# Fitting a helical minibinder to a Kineococcus signal transduction protein

This site asks one small protein to satisfy two kinds of chemistry: a nonpolar stretch of leucine, valine and proline, and a neighbouring surface where small side chains lie among acids and arginines. The target is a putative signal transduction protein from Kineococcus, possibly just one domain of it.

Target sequence: MSGPTPDPALVPTSLPAAVEVLGRVSAALDDLPSHRPVAAKVIAEADDHLSDARSLGRTLSFDPALTARVLRLANSAYFGLSGRVSAPAFAVTVVGFSTVRSLAVSAMAGLDEVPEALEGFWERSVMTAVAAAELAPRLRAGAPDAFSVGLLARLGQALLVRCDPVEYPLLTAAAADREELLAAENRRYGVPHTRVSAEALAAWAFPDELSEAMAQVDRPGWAGPLATSVRLGLELAERALDPARTPRPADQLSSGHVRDAELDALRPGVVRTAGELVQLLTS

Starting binder, 68 residues: DDDDDERRRLQRALVEVIRMYLREIERKDRRERSSSSSSSSSSSSRKDRGEIKVLKRLLRYEEKALDN

All structures and binding effects here come from computer modelling, not measurement.

At the start, the binder's first helix lies against target Pro6, Val11, Pro12 and Leu15. Its second helix covers target Val19 and Leu22 and forms salt bridges with target Arg195, Glu199, Glu212 and Arg219. Each round makes its swaps on the running best and is compared with it.

## Round 1: tyrosine in place of Leu14, phenylalanine in place of Tyr21

These first-helix swaps rank better and become the running best. Leu14 had no steady contact, whereas the larger tyrosine reaches target Val11 and Leu15. Phe21 keeps target Leu15 and trades Pro6 for Pro16. The pose shifts, and binder Leu58 leaves target Leu22. Fuller nonpolar coverage may explain the gain, though neither swap is tested alone.

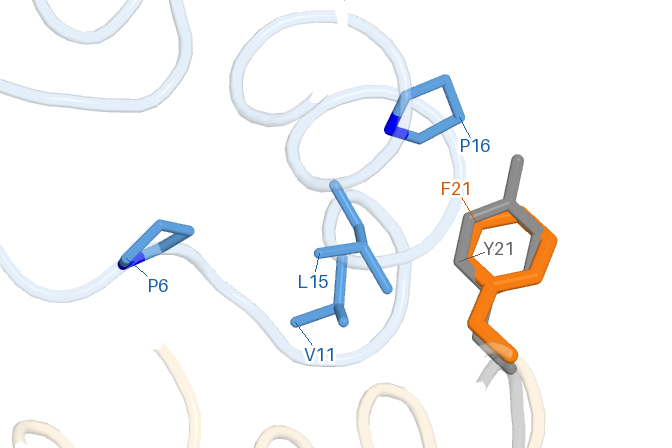
Phenylalanine in place of Tyr21 near target Pro6, Val11, Leu15 and Pro16, with the old side chain gray, the new one orange and target residues blue. Each close-up shows one of several predicted models, with close polar atoms joined by dashes; the text counts only contacts that most of the models share.

## Round 2: asparagine in place of Asp3, leucine in place of Arg57, phenylalanine in place of Leu58

The trio is predicted to weaken binding and is dropped. No reliable pose emerges, so only the old contacts offer clues. Arg57, on the second helix, formed a salt bridge with target Glu199, which leucine cannot do. Leu58 only grazed target Leu15 and Arg195, and Asp3 had no steady partner.

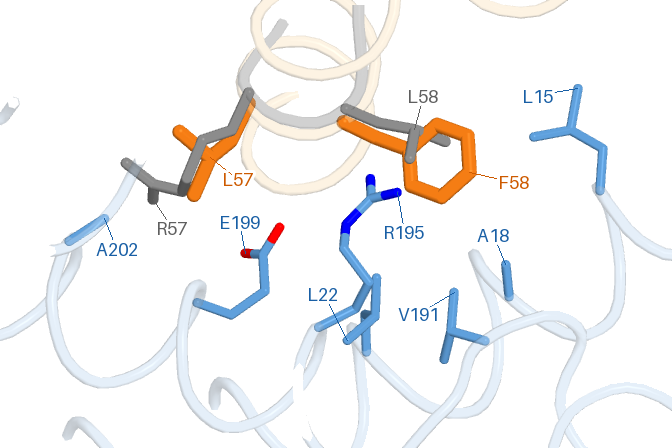
Phenylalanine in place of Leu58 and leucine in place of Arg57, near target Leu22, Arg195, Glu199 and Ala202.

## Round 3: phenylalanine in place of Arg60, leucine in place of Tyr61

This variant ranks far worse, its placement is uncertain, and it is discarded. Arg60 only brushed target Glu212. Tyr61, however, lay against target Arg195, Ser211, Glu212 and Ala215, with hydrogen bonds to Ser211 and Gln216. Leucine probably cannot cover what that broad ring covered, although phenylalanine beside an acid may also cost something.

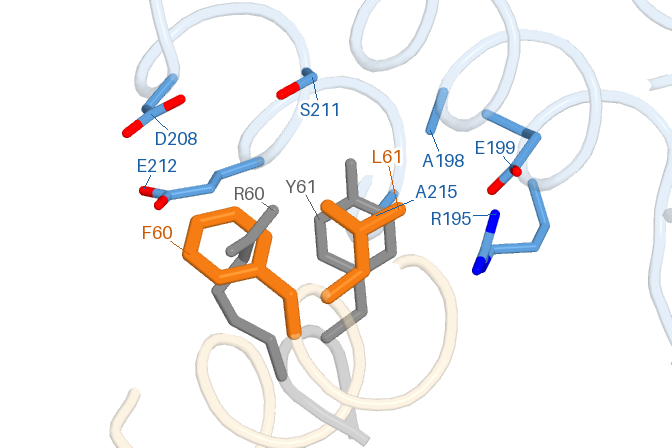
Leucine in place of Tyr61 and phenylalanine in place of Arg60, near target Arg195, Ser211, Glu212 and Ala215.

## Round 4: glutamate in place of Gln11, lysine in place of Leu55

Predicted binding weakens sharply, leaving no dependable pose, and the running best stands. Gln11 hydrogen-bonded to target Arg219, a partner glutamate could in principle keep. Leu55, on the second helix, rested on target Leu15 and Val19. A charge on that nonpolar patch seems the likelier problem.

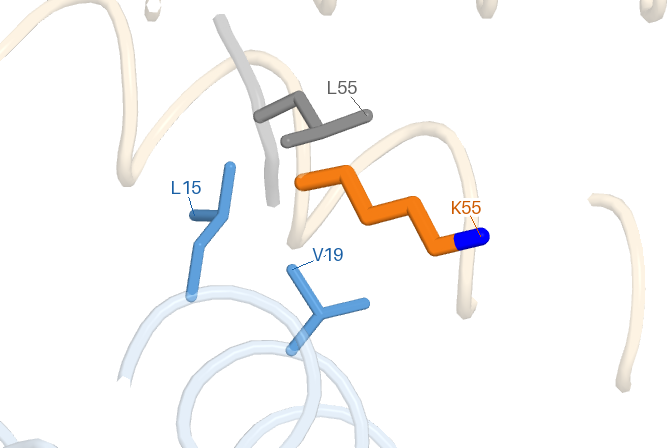
Lysine in place of Leu55, beside target Leu15 and Val19.

## Round 5: arginine in place of Leu55, glutamine in place of Leu58

The result is a much poorer predicted binder and is set aside. It has no trustworthy pose. Both leucines faced target Leu15, with Leu55 also covering Val19. Their polar replacements would have to shed water without obvious hydrogen-bond partners in return, a plausible penalty.

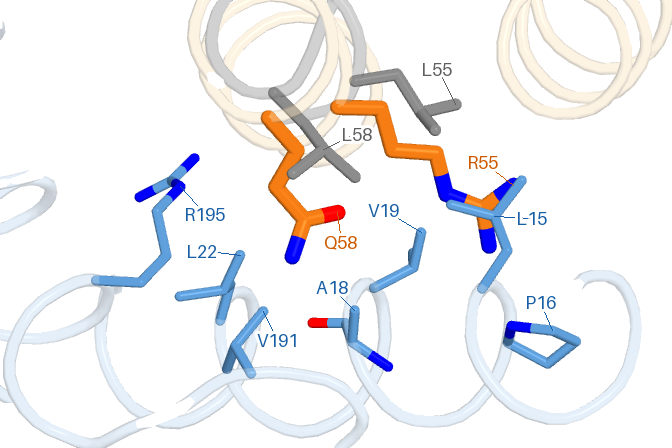
Arginine in place of Leu55 and glutamine in place of Leu58, laid onto the earlier pose near target Leu15, Val19 and Leu22.

## Round 6: tyrosine in place of Arg7, phenylalanine in place of Tyr61

Together these are expected to enhance affinity, and both carry forward. On the first helix, Tyr7 keeps arginine's contact with target Pro220 and adds Pro6; aromatic rings sit well against proline. Phe61 loses the hydrogen bonds and the Arg195 contact, but holds target Ser211, Glu212 and Ala215 and adds Ala198. Binder Glu62 gains a salt bridge to target Arg195. Set beside round 3, this suggests that the ring at 61 matters more than its hydroxyl.

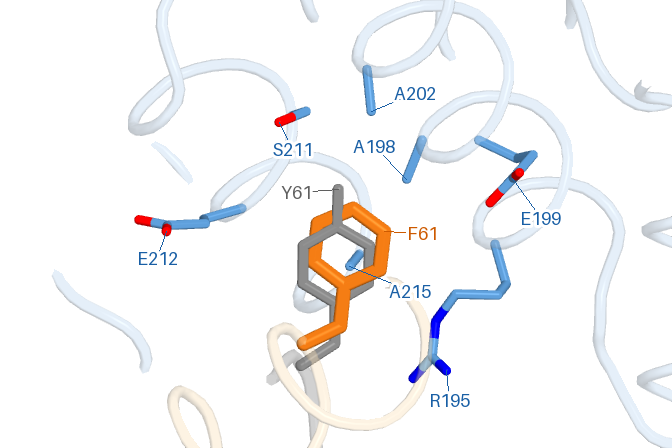
Phenylalanine in place of Tyr61, among target Ala198, Ser211, Glu212 and Ala215.

## Round 7: phenylalanine in place of Asp3, valine in place of Asn68

The ranking is essentially unchanged, so neither swap stays. Asp3 lay against target Pro4, while Phe3 only skims target Leu10 and Pro220. At the binder's tail, Val68 retains target Ala223 and adds Trp222. These terminal contacts may be minor, or may cancel.

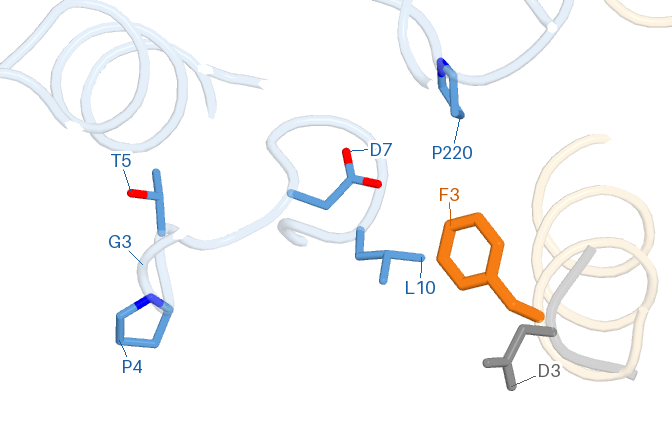
Phenylalanine in place of Asp3, near target Pro4, Leu10 and Pro220.

## Round 8: methionine in place of Leu10, serine in place of Glu62

This pair is predicted to strengthen binding and becomes the running best. The swapped residues' own contacts do not explain why. Met10 just reaches target Ser14, where leucine touched nothing steadily, and Ser62 gives up salt bridges to target Arg195 and Arg219.

The pose shifts, however. Binder Asp4 now pairs with target Arg219, Tyr7 lies against that arginine, and Asp3 meets target Pro220. Binder Phe21 leaves target Leu15, and Leu55 loosens from Leu15 and Val19. The benefit may come from this reseating.

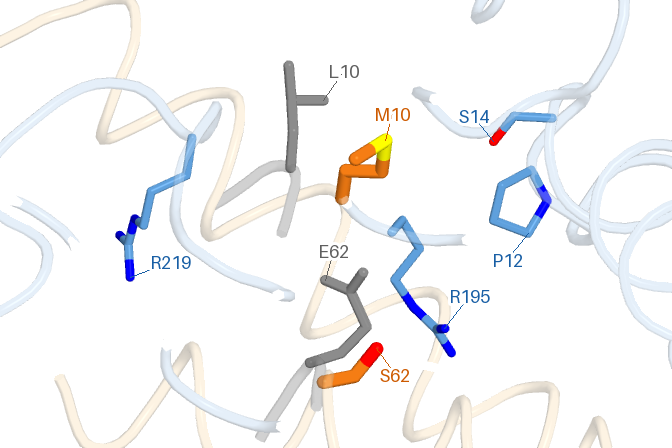
Serine in place of Glu62 and methionine in place of Leu10, with target Pro12, Ser14, Arg195 and Arg219.

## Round 9: arginine in place of Lys53, histidine in place of Arg57, leucine in place of Asn68

A better predicted binder results, and all three swaps are kept. Lys53 had no steady partner, but arginine's branched tip hydrogen-bonds to target Ser26, including its backbone, and forms a salt bridge with Asp30. His57 replaces the salt bridge to target Glu199 with a hydrogen bond and keeps Ala202. Leu68 exchanges a hydrogen bond to target Gln216 for packing against Gln216 and Ala223. Binder Phe61 also gains a backbone hydrogen bond to that glutamine. The credit cannot be divided.

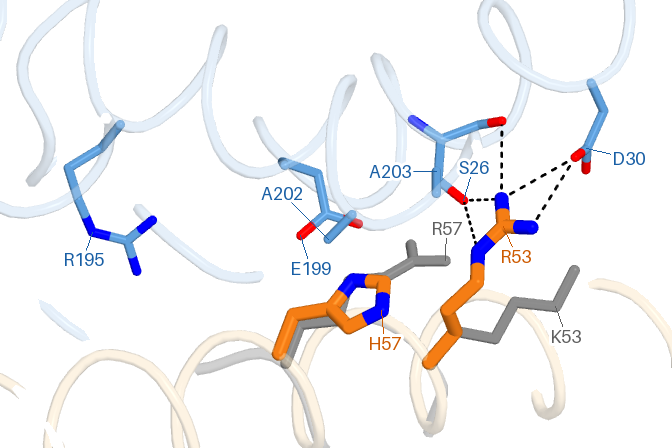
Histidine in place of Arg57 and arginine in place of Lys53, with target Ser26, Asp30, Glu199 and Ala202.

## Round 10: arginine in place of Phe21, tyrosine in place of Arg53

These swaps are expected to reduce affinity and go no further. Phe21 covered target Pro6, while Arg21 finds no steady contact. Tyr53 loses the bonds to target Ser26 and Asp30, only glancing off Ser26, Glu199 and Ala203. Nonpolar contacts also rearrange elsewhere, but either direct loss could explain the decline.

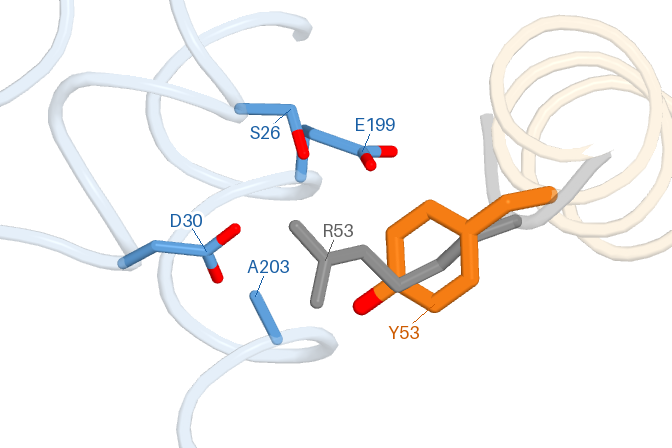
Tyrosine in place of Arg53, near target Ser26, Asp30, Glu199 and Ala203.

## Round 11: alanine in place of Glu24, methionine in place of Arg60, glutamate in place of Ser62

The combination ranks worse and is not adopted. Ala24 loses only a faint contact with target Pro4. Arg60 by now bridges target Asp208 and Glu212 and hydrogen-bonds to Ser211, all of which neutral methionine merely brushes. Glu62 regains target Arg195 and Arg219, but binder Asp4 loses its bridge to Arg219. As in round 8, the two binder acids appear to compete for that arginine.

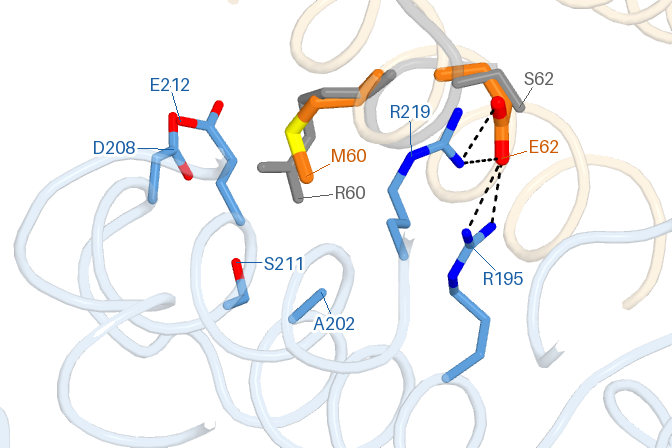
Methionine in place of Arg60 and glutamate in place of Ser62, with target Arg195, Asp208, Glu212 and Arg219.

## Round 12: glutamate in place of Asp4, glutamine in place of Glu26, serine in place of Ala65

Predicted binding holds level, and the running best remains. Glu4 preserves the salt bridge to target Arg219, so either acid seems to serve. Binder position 26 has no steady contact before or after. Ser65 adds hydrogen bonds to target Gln216 and Arg219, while binder Asp3 loses target Pro220.

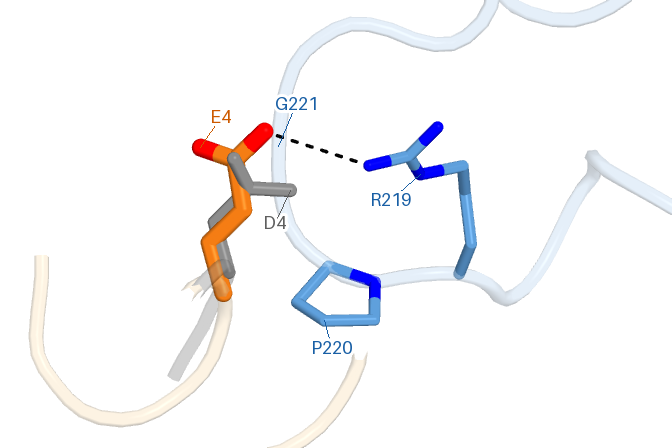
Glutamate in place of Asp4, beside target Arg219, Pro220 and Gly221.

## Round 13: glutamate in place of Val17, serine in place of Ala65

This design ranks about the same and is not retained. Glu17 keeps target Leu15 but loses Val11, and Ser65 simply keeps alanine's backbone hydrogen bond to target Arg219. Binder Ala13 and Tyr14 leave target Pro12, while the binder's N-terminus gains contacts. Perhaps position 17 tolerates charge because glutamate's tip can reach water.

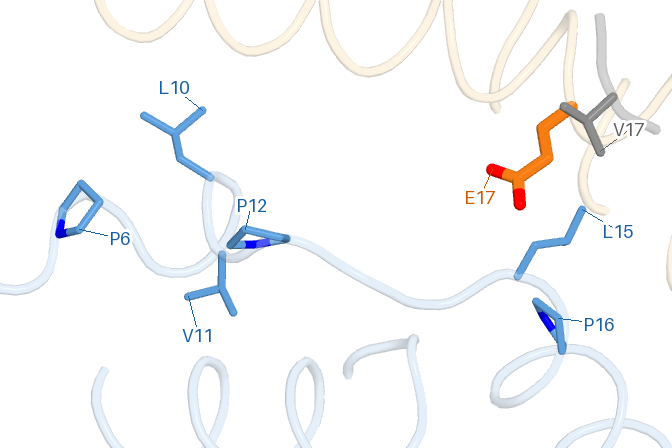
Glutamate in place of Val17, near target Val11, Pro12 and Leu15.

## Round 14: phenylalanine in place of Ile18, tryptophan in place of Phe21, glutamine in place of Arg53

Expected affinity falls steeply, and the swaps are abandoned. The variant cannot be placed with confidence. Ile18 sat on target Leu15 and Phe21 on Pro6, so larger rings may crowd the first helix. Glutamine also cannot reproduce Arg53's salt bridge to target Asp30.

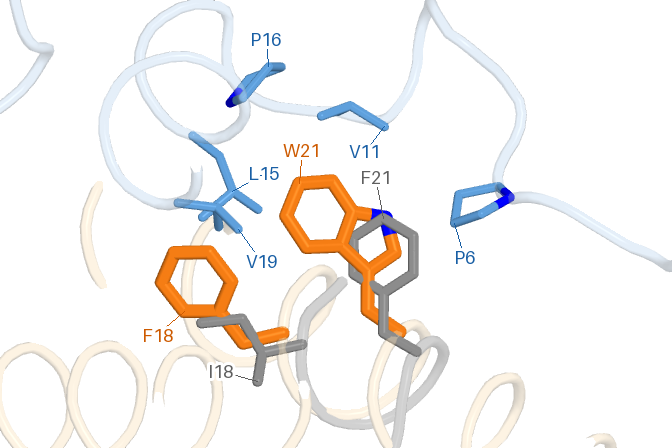
Tryptophan in place of Phe21 and phenylalanine in place of Ile18, laid onto the earlier pose near target Pro6, Leu15 and Val19.

## Round 15: leucine in place of Phe21, lysine in place of Leu55, glutamine in place of Leu68

These rank far worse, without a credible pose, and the running best stays. The swaps remove the ring on target Pro6 and the nonpolar side chain against target Gln216 and Ala223. Leu55 now only grazes target Val19, yet every variant with a positive charge there has fared far worse, always alongside other swaps.

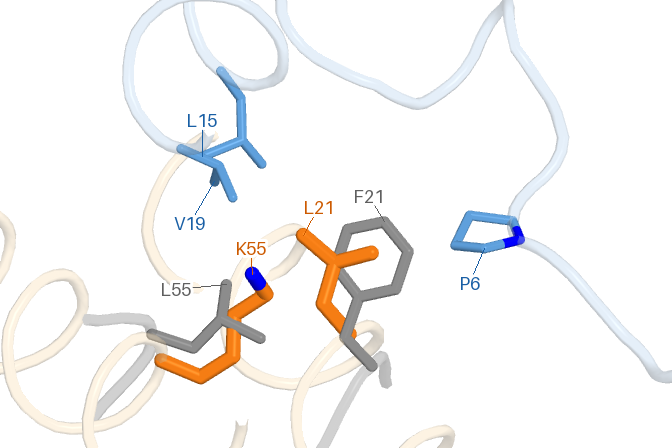
Leucine in place of Phe21 and lysine in place of Leu55, laid onto the earlier pose near target Pro6, Leu15 and Val19.

## The resulting design

The overall best is the round 9 design, carrying the swaps from rounds 1, 6, 8 and 9. It ranks far better than the start, and its interface is predicted with confidence.

Final sequence: DDDDDEYRRMQRAYVEVIRMFLREIERKDRRERSSSSSSSSSSSSRKDRGEIRVLKHLLRFSEKALDL

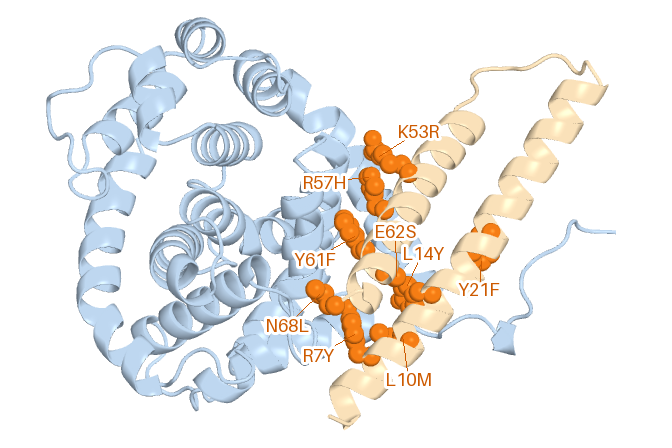
The final complex, with the target pale blue, the binder pale orange and side chains that differ from the start as orange spheres.

## What this target wants from a binder

On the binder's first helix, the predictions favor aromatic rings at 7, 14 and 21, against target Pro220, Pro12, Leu15 and Pro6. They also favor an acid at 4 for target Arg219, with Ile18 retained on target Leu15.

On the second helix, they favor nonpolar residues at 54, 55 and 58, near target Val19 and Leu22, and phenylalanine at 61 against target Ala198 and Ala215. The target's acids call for polar partners: arginine at 53 for Asp30, histidine or arginine at 57 for Glu199, and arginine at 60 for Asp208 and Glu212. Serine at 62 and leucine at 68 accompany the best ranking.

The predictions argue against positive charge at 55, leucine at 61, uncharged replacements for Arg53 or Arg60, and arginine, leucine or tryptophan at 21. An acid at 62 is also suspect despite its salt bridges. Because every round combines swaps, each of these preferences remains an inference.